Designing a nanobody against YgiN

The site on the bacterial quinol monooxygenase YgiN poses a problem of mixed chemistry. Its helices and loops set nonpolar side chains among arginines and glutamates, so a binder must cover greasy surface while accommodating charges of both signs. All structures and binding effects described here come from computer prediction, with no laboratory measurement behind them.

Target sequence: MIRVLIERQFVEGMREELERVVREVIQEAVRAPGYLSGEILRDVEDNNHFVVISNWRSLEHWDAWYASDARRRVMACVEPMLQEPEHITVAEPV

Starting nanobody: QVQLVESGGGLVQPGRSLRLSCAASGYILSGYVRAWYRQAPGKQRELVASITDYGHTIYADSVKGRFTISRDNGKNTVYLQMNSLKPEDTAVYYCNVNKNKYWGQGTQVTVSS

Numbering is sequential along each chain, not by an antibody scheme. Each round mutates the working design, meaning the best one so far, and is compared with it.

Round 1. Binder Val33 goes to Thr, Tyr54 to Phe and His56 to Leu. On the target, Val33 packs against Ala76 and Pro80, Tyr54 rests on Arg73, and His56 touches Cys77 and hydrogen-bonds to Arg20. Together the mutations are predicted to be roughly binding-neutral and are not kept. Thr33 only grazes its neighbours, while Phe54 and Leu56 preserve the packing, so the lost Arg20 bond seems dispensable.

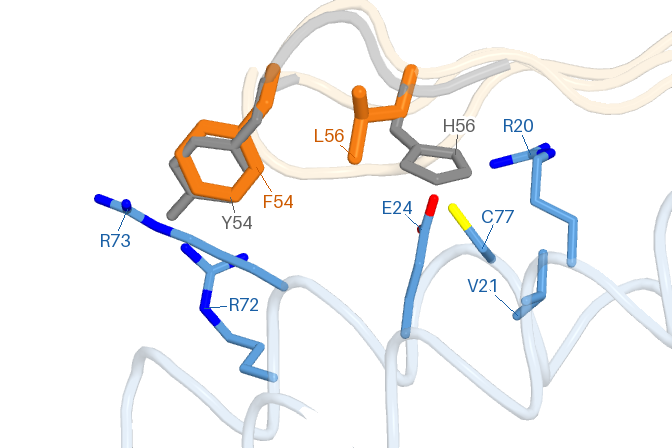
His56 to Leu and Tyr54 to Phe near target Arg20, Arg73 and Cys77, with old side chains gray, new ones orange and target residues blue. The close-ups each come from a single predicted structure, whose polar contacts are dashed; the text goes by what most predictions agree on, which may be fewer bonds.

Round 2. Binder Thr52, which packs on target Ala76, goes to Leu, with Thr57 to Ser and Tyr59 to Met. The latter two make backbone hydrogen bonds to target Arg20 and Glu17, respectively. The predicted call is greatly reduced binding. No reliable pose emerges. Leucine may crowd Ala76, but the three effects cannot be separated.

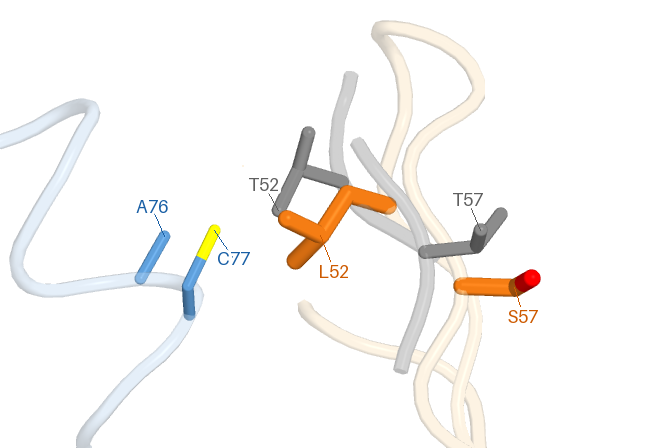
Thr52 to Leu and Thr57 to Ser, with target Ala76 and Cys77.

Round 3. Binder Thr57, whose backbone bonds to target Arg20, goes to Ala. This appears inconsequential for predicted binding, and Thr57 stays. Ala57 merely brushes target Glu17 and Arg20, while binder Tyr54 gains a hydrogen bond to the target Arg73 backbone. The threonine side chain probably contributes little.

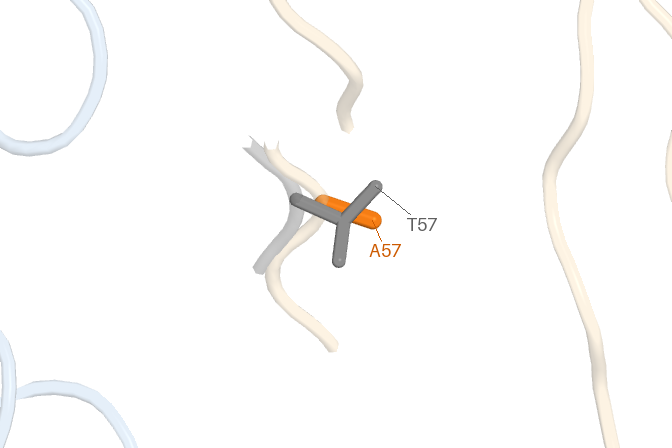
Thr57 to Ala, with no target residue near enough to draw.

Round 4. Binder Tyr54, lying against target Arg73, goes to His. Judged against the working design, this confers little change in modelled binding and is set aside. Histidine packs on the same arginine, suggesting that another flat ring can do the job.

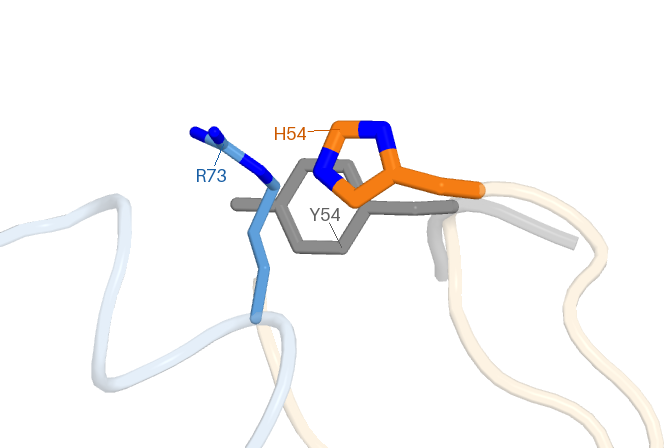
Tyr54 to His beside target Arg73.

Round 5. Binder Ser50, which touches target Pro80, goes to Arg, with Thr57 to Ser and Tyr59 to Asn at the backbone links to target Arg20 and Glu17. For this variant, predicted affinity falls steeply. Its placement on the target is uncertain. A long, charged side chain may not fit against Pro80, though that mutation is not tested alone.

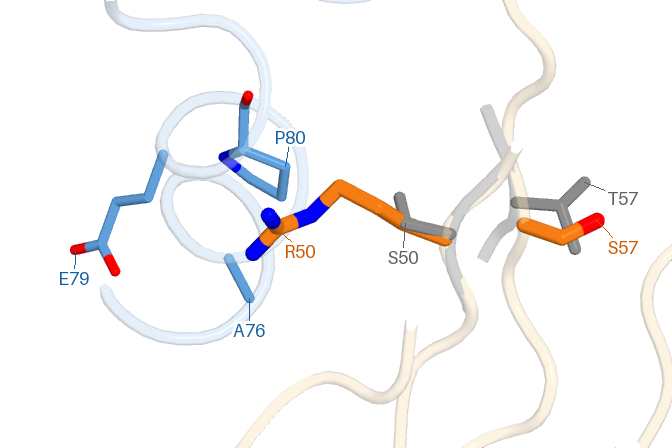
Ser50 to Arg and Thr57 to Ser, overlaid on the earlier pose near target Ala76, Glu79 and Pro80.

Round 6. The binder takes Val33 to Tyr, Ile58 to Asp and Tyr59 to Leu. Val33 contacts target Ala76 and Pro80, Ile58 packs on Glu17, Pro80 and Met81, and the Tyr59 backbone bonds to Glu17. Expected affinity drops sharply, and no dependable complex forms in the model. Burying aspartate beside a glutamate could be costly, as could the bulk of Tyr33.

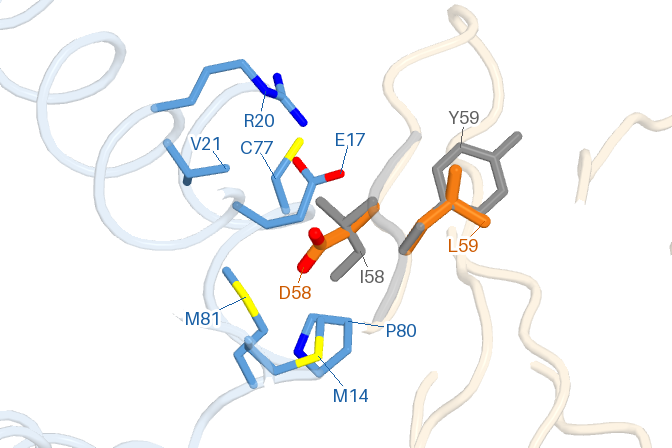
Ile58 to Asp and Tyr59 to Leu, overlaid on the earlier pose near target Glu17, Pro80 and Met81.

Round 7. Binder His56, which bonds to target Arg20 and packs on Cys77, goes to Arg. The mutation favors predicted binding and enters the working design. Arg56 still packs on Cys77 and reaches target Glu24 to form a salt bridge. Binder Tyr54 also gains a bond to the target Arg73 backbone. These gains presumably outweigh the nearby positive charge of Arg20 and the loss of its bond to binder Thr57.

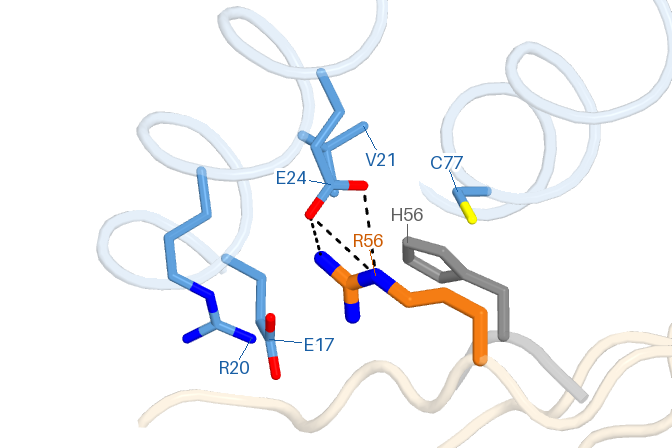
His56 to Arg among target Arg20, Glu24 and Cys77.

Round 8. Binder Ile58, now packed against target Glu17, Cys77 and Met81, goes to Lys. The prediction is much weaker binding, without a trustworthy pose. Although Glu17 offers an opposite charge, the surroundings are largely nonpolar, and burying lysine there probably costs more than pairing could repay.

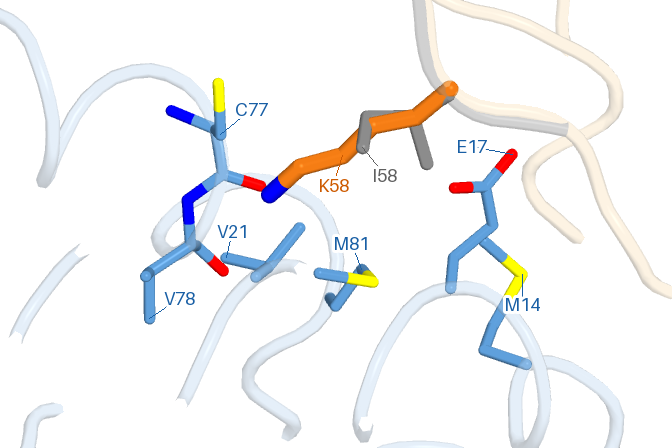
Ile58 to Lys, overlaid on the earlier pose near target Glu17, Cys77 and Met81.

Round 9. Binder Arg56, which pairs with target Glu24 and lies on Cys77, goes to Gln. This appears strongly detrimental to predicted binding. The model cannot place the variant reliably. Neutral, polar glutamine may offer neither a charge for Glu24 nor enough nonpolar cover for Cys77.

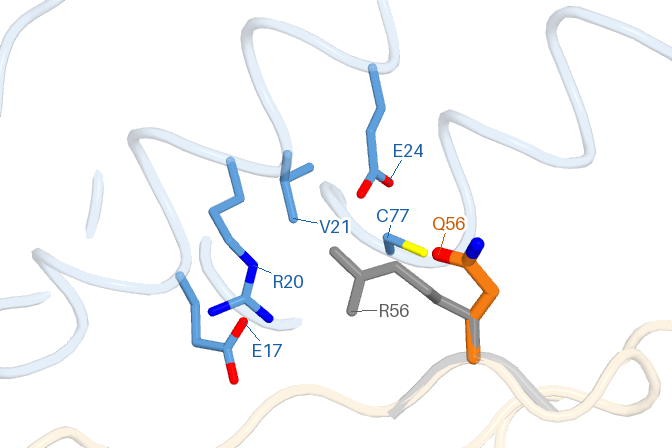
Arg56 to Gln, overlaid on the earlier pose near target Arg20, Glu24 and Cys77.

Round 10. Binder Tyr54 goes to Leu, Tyr59 to Arg and Lys99 to Arg. Tyr54 packs on target Arg73 and bonds to its backbone, Tyr59 makes its backbone link to Glu17, and Lys99 bonds to the backbones of Glu79 and Leu82. The set confers greatly diminished binding in the model. Both arginines keep the old bonds, but Leu54 retains only packing, and binder Lys64 loses its salt bridge to target Glu17. Losing the ring may matter, though no single mutation can be blamed.

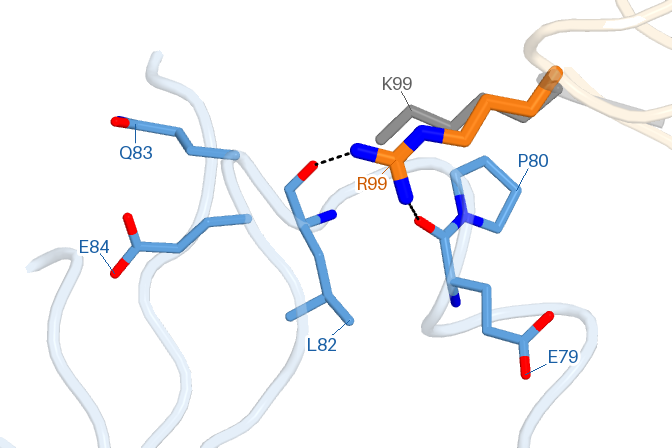
Lys99 to Arg beside target Glu79, Pro80 and Leu82.

Round 11. Binder Val33, resting on target Ala76, goes to Leu. Predicted affinity falls far below that of the working design. Leu33 touches both Ala76 and Pro80, so the contacts alone do not explain the loss. The larger side chain may strain a close fit.

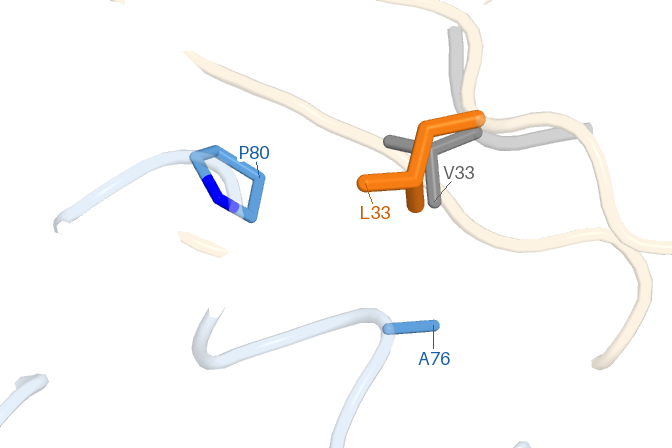
Val33 to Leu beside target Ala76 and Pro80.

Round 12. The binder takes Tyr54 to Phe, Arg56 to Ile and Asn98 to Glu. Tyr54 contacts target Arg73, Arg56 contacts Glu24 and Cys77, and Asn98 has no steady partner. Expected affinity holds about steady, and the working design stands. Phe54 and Ile56 keep their packing but lose the polar links, and Glu98 sits near the like charge of target Glu79. Binder Thr57 regains its bond to target Arg20, while Lys99 loses its bond to Glu79. In this combination, nonpolar cover of Cys77 may stand in for the salt bridge.

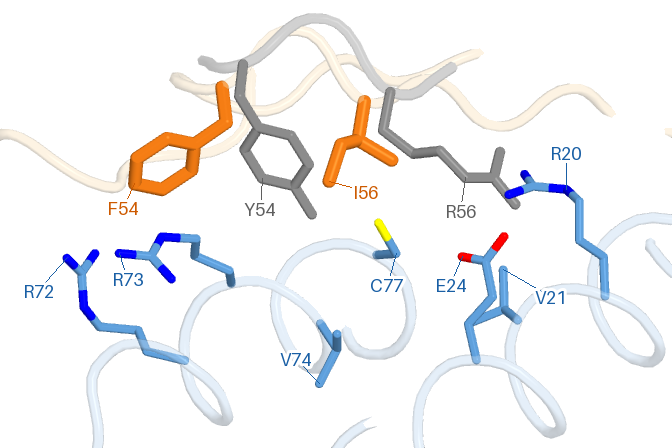
Arg56 to Ile and Tyr54 to Phe near target Glu24, Arg73 and Cys77.

Round 13. Binder Arg56, spanning target Cys77 and Glu24, goes to Val. Applied to the working design, this heavily disfavors predicted binding. No convincing pose is found. Valine may be too short to cover Cys77 as isoleucine does, although the isoleucine came with other mutations.

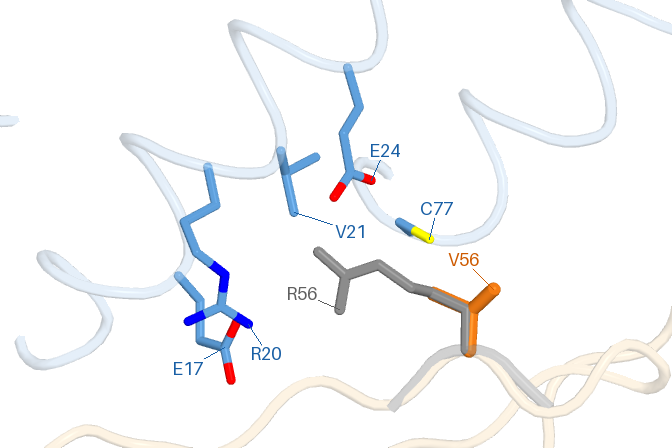
Arg56 to Val, overlaid on the earlier pose near target Val21, Glu24 and Cys77.

Round 14. Binder Val33, against target Ala76, goes to Arg. The predicted call is a large loss of binding, with the pose unresolved. As with leucine, size is a likely cause, here compounded by a charge facing nonpolar surface.

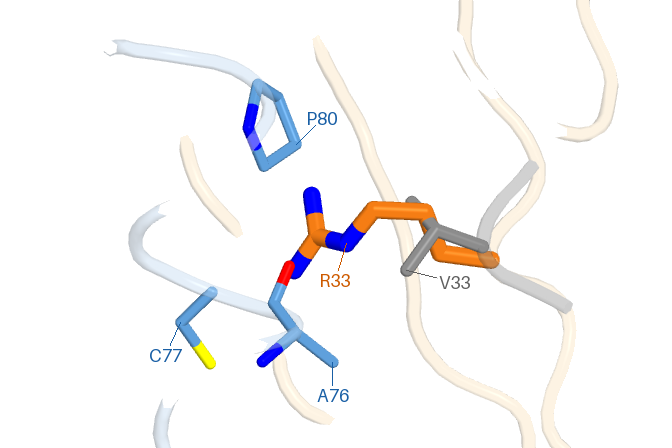
Val33 to Arg, overlaid on the earlier pose near target Ala76 and Pro80.

Round 15. Binder Arg56, the partner of target Glu24 and Cys77, goes to Gly. This appears severely detrimental to modelled binding, and no credible complex results. Glycine supplies neither packing nor charge, and it may also loosen the loop.

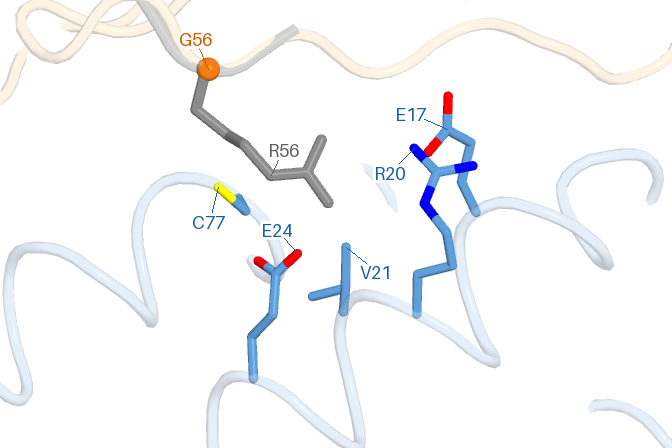
Arg56 to Gly, overlaid on the earlier pose near target Glu24 and Cys77.

Round 16. Binder Thr52, packed on target Ala76, goes to Tyr. The mutation confers much poorer predicted binding. The nanobody adopts a different pose, in which Tyr52 hydrogen-bonds to target Asp63 and packs on it and target Tyr66. The ring probably cannot fit in the original arrangement.

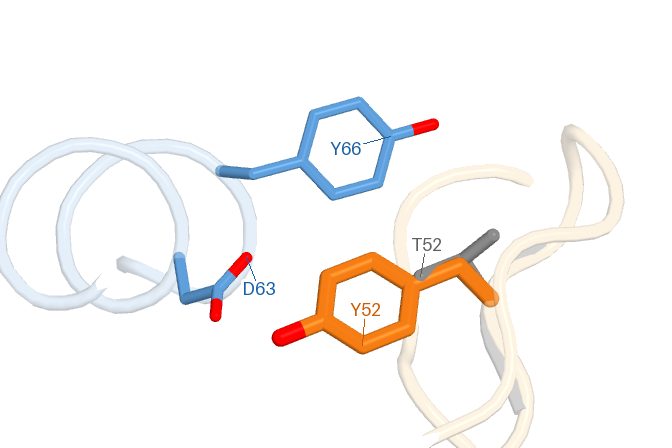
Thr52 to Tyr beside target Asp63 and Tyr66, with the old binder overlaid on the new pose.

Round 17. Binder Tyr54, which lies on target Arg73 and bonds to its backbone, goes to Arg. For this variant, computed affinity plunges and the pose becomes uncertain. Replacing a ring with a positive charge beside Arg73 plausibly trades packing for repulsion.

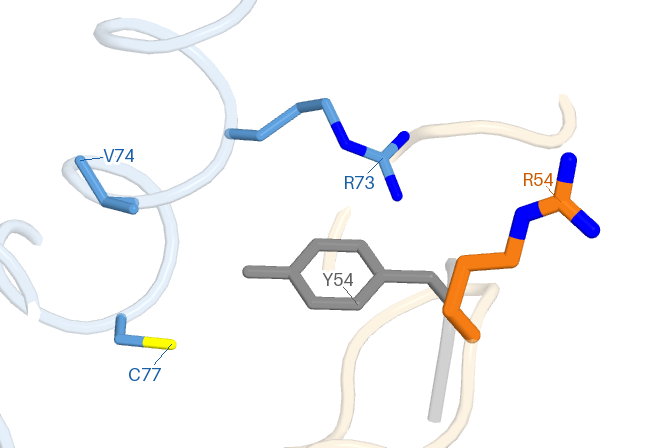
Tyr54 to Arg, overlaid on the earlier pose near target Arg73, Val74 and Cys77.

Round 18. The binder takes Val33 to Thr, Tyr59 to Lys and Asn98 to Val. Val33 touches target Ala76, the Tyr59 backbone bonds to Glu17, and Asn98 lacks a stable contact. Predicted affinity rises, and all three join the working design. Thr33 lightly touches Ala76 and Pro80, Lys59 keeps the backbone bond, and Val98 now packs on Pro80. Binder Lys64 loses its salt bridge to target Glu17, and Lys99 its bonds to Glu79 and Leu82. The added nonpolar contact could explain the gain, but no variant isolates it.

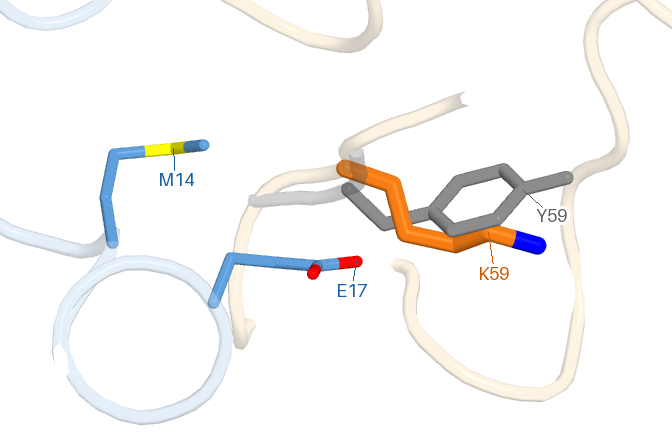
Tyr59 to Lys beside target Met14 and Glu17.

Round 19. Binder Arg34, which has no steady target contact, goes to Met. This favors predicted binding and is kept. Met34 makes no lasting contact either, but binder Lys99 recovers its bonds to the target Glu79 and Leu82 backbones, while Arg56 loses a salt bridge it had formed with target Glu17. The effect is probably indirect, perhaps through better packing within the nanobody.

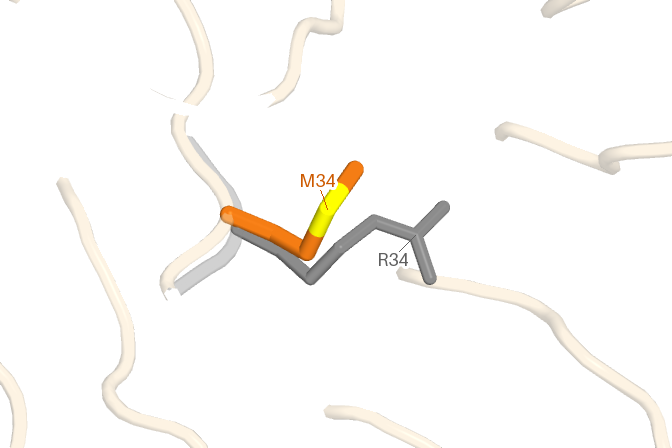
Arg34 to Met, with no target residue near enough to draw.

The best design overall carries Val33 to Thr, Arg34 to Met, His56 to Arg, Tyr59 to Lys and Asn98 to Val. It is predicted to bind far better than the start, with a confidently modelled interface.

Final nanobody: QVQLVESGGGLVQPGRSLRLSCAASGYILSGYTMAWYRQAPGKQRELVASITDYGRTIKADSVKGRFTISRDNGKNTVYLQMNSLKPEDTAVYYCNVVKNKYWGQGTQVTVSS

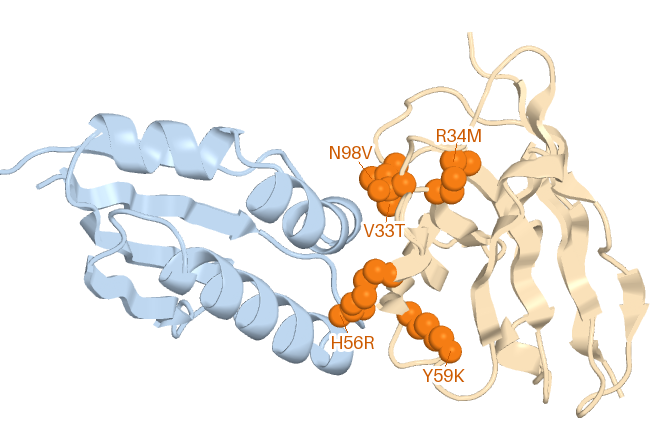
The final complex, with the target pale blue, the binder pale orange and side chains that differ from the start as orange spheres.

The predictions favor a close fit over the target's nonpolar patch of Met14, Ala76, Cys77, Pro80 and Met81. Binder Leu47, Ile58 and Val98 supply hydrophobic cover, with small residues at 33, 50 and 52. Position 54 suits a ring against target Arg73. Position 56 does best with arginine, which covers Cys77 and reaches Glu24, though a sizeable hydrophobic residue is tolerated in combination. Away from the contact surface, methionine is preferred to arginine at 34.

Around that patch, the final model places binder Asp53 against target Arg72 and Lys64 against Glu16, while Asp61 bonds to the target backbone at Gly13, Arg15 and Glu16. Binder Lys59 holds target Glu17 through its own backbone, and Lys99 bonds to the backbones of target Glu79 and Leu82. The individual importance of these links is untested. The predictions argue against bulk at binder positions 33 and 52, charge at 58, arginine at 54, and glycine, valine or glutamine at 56.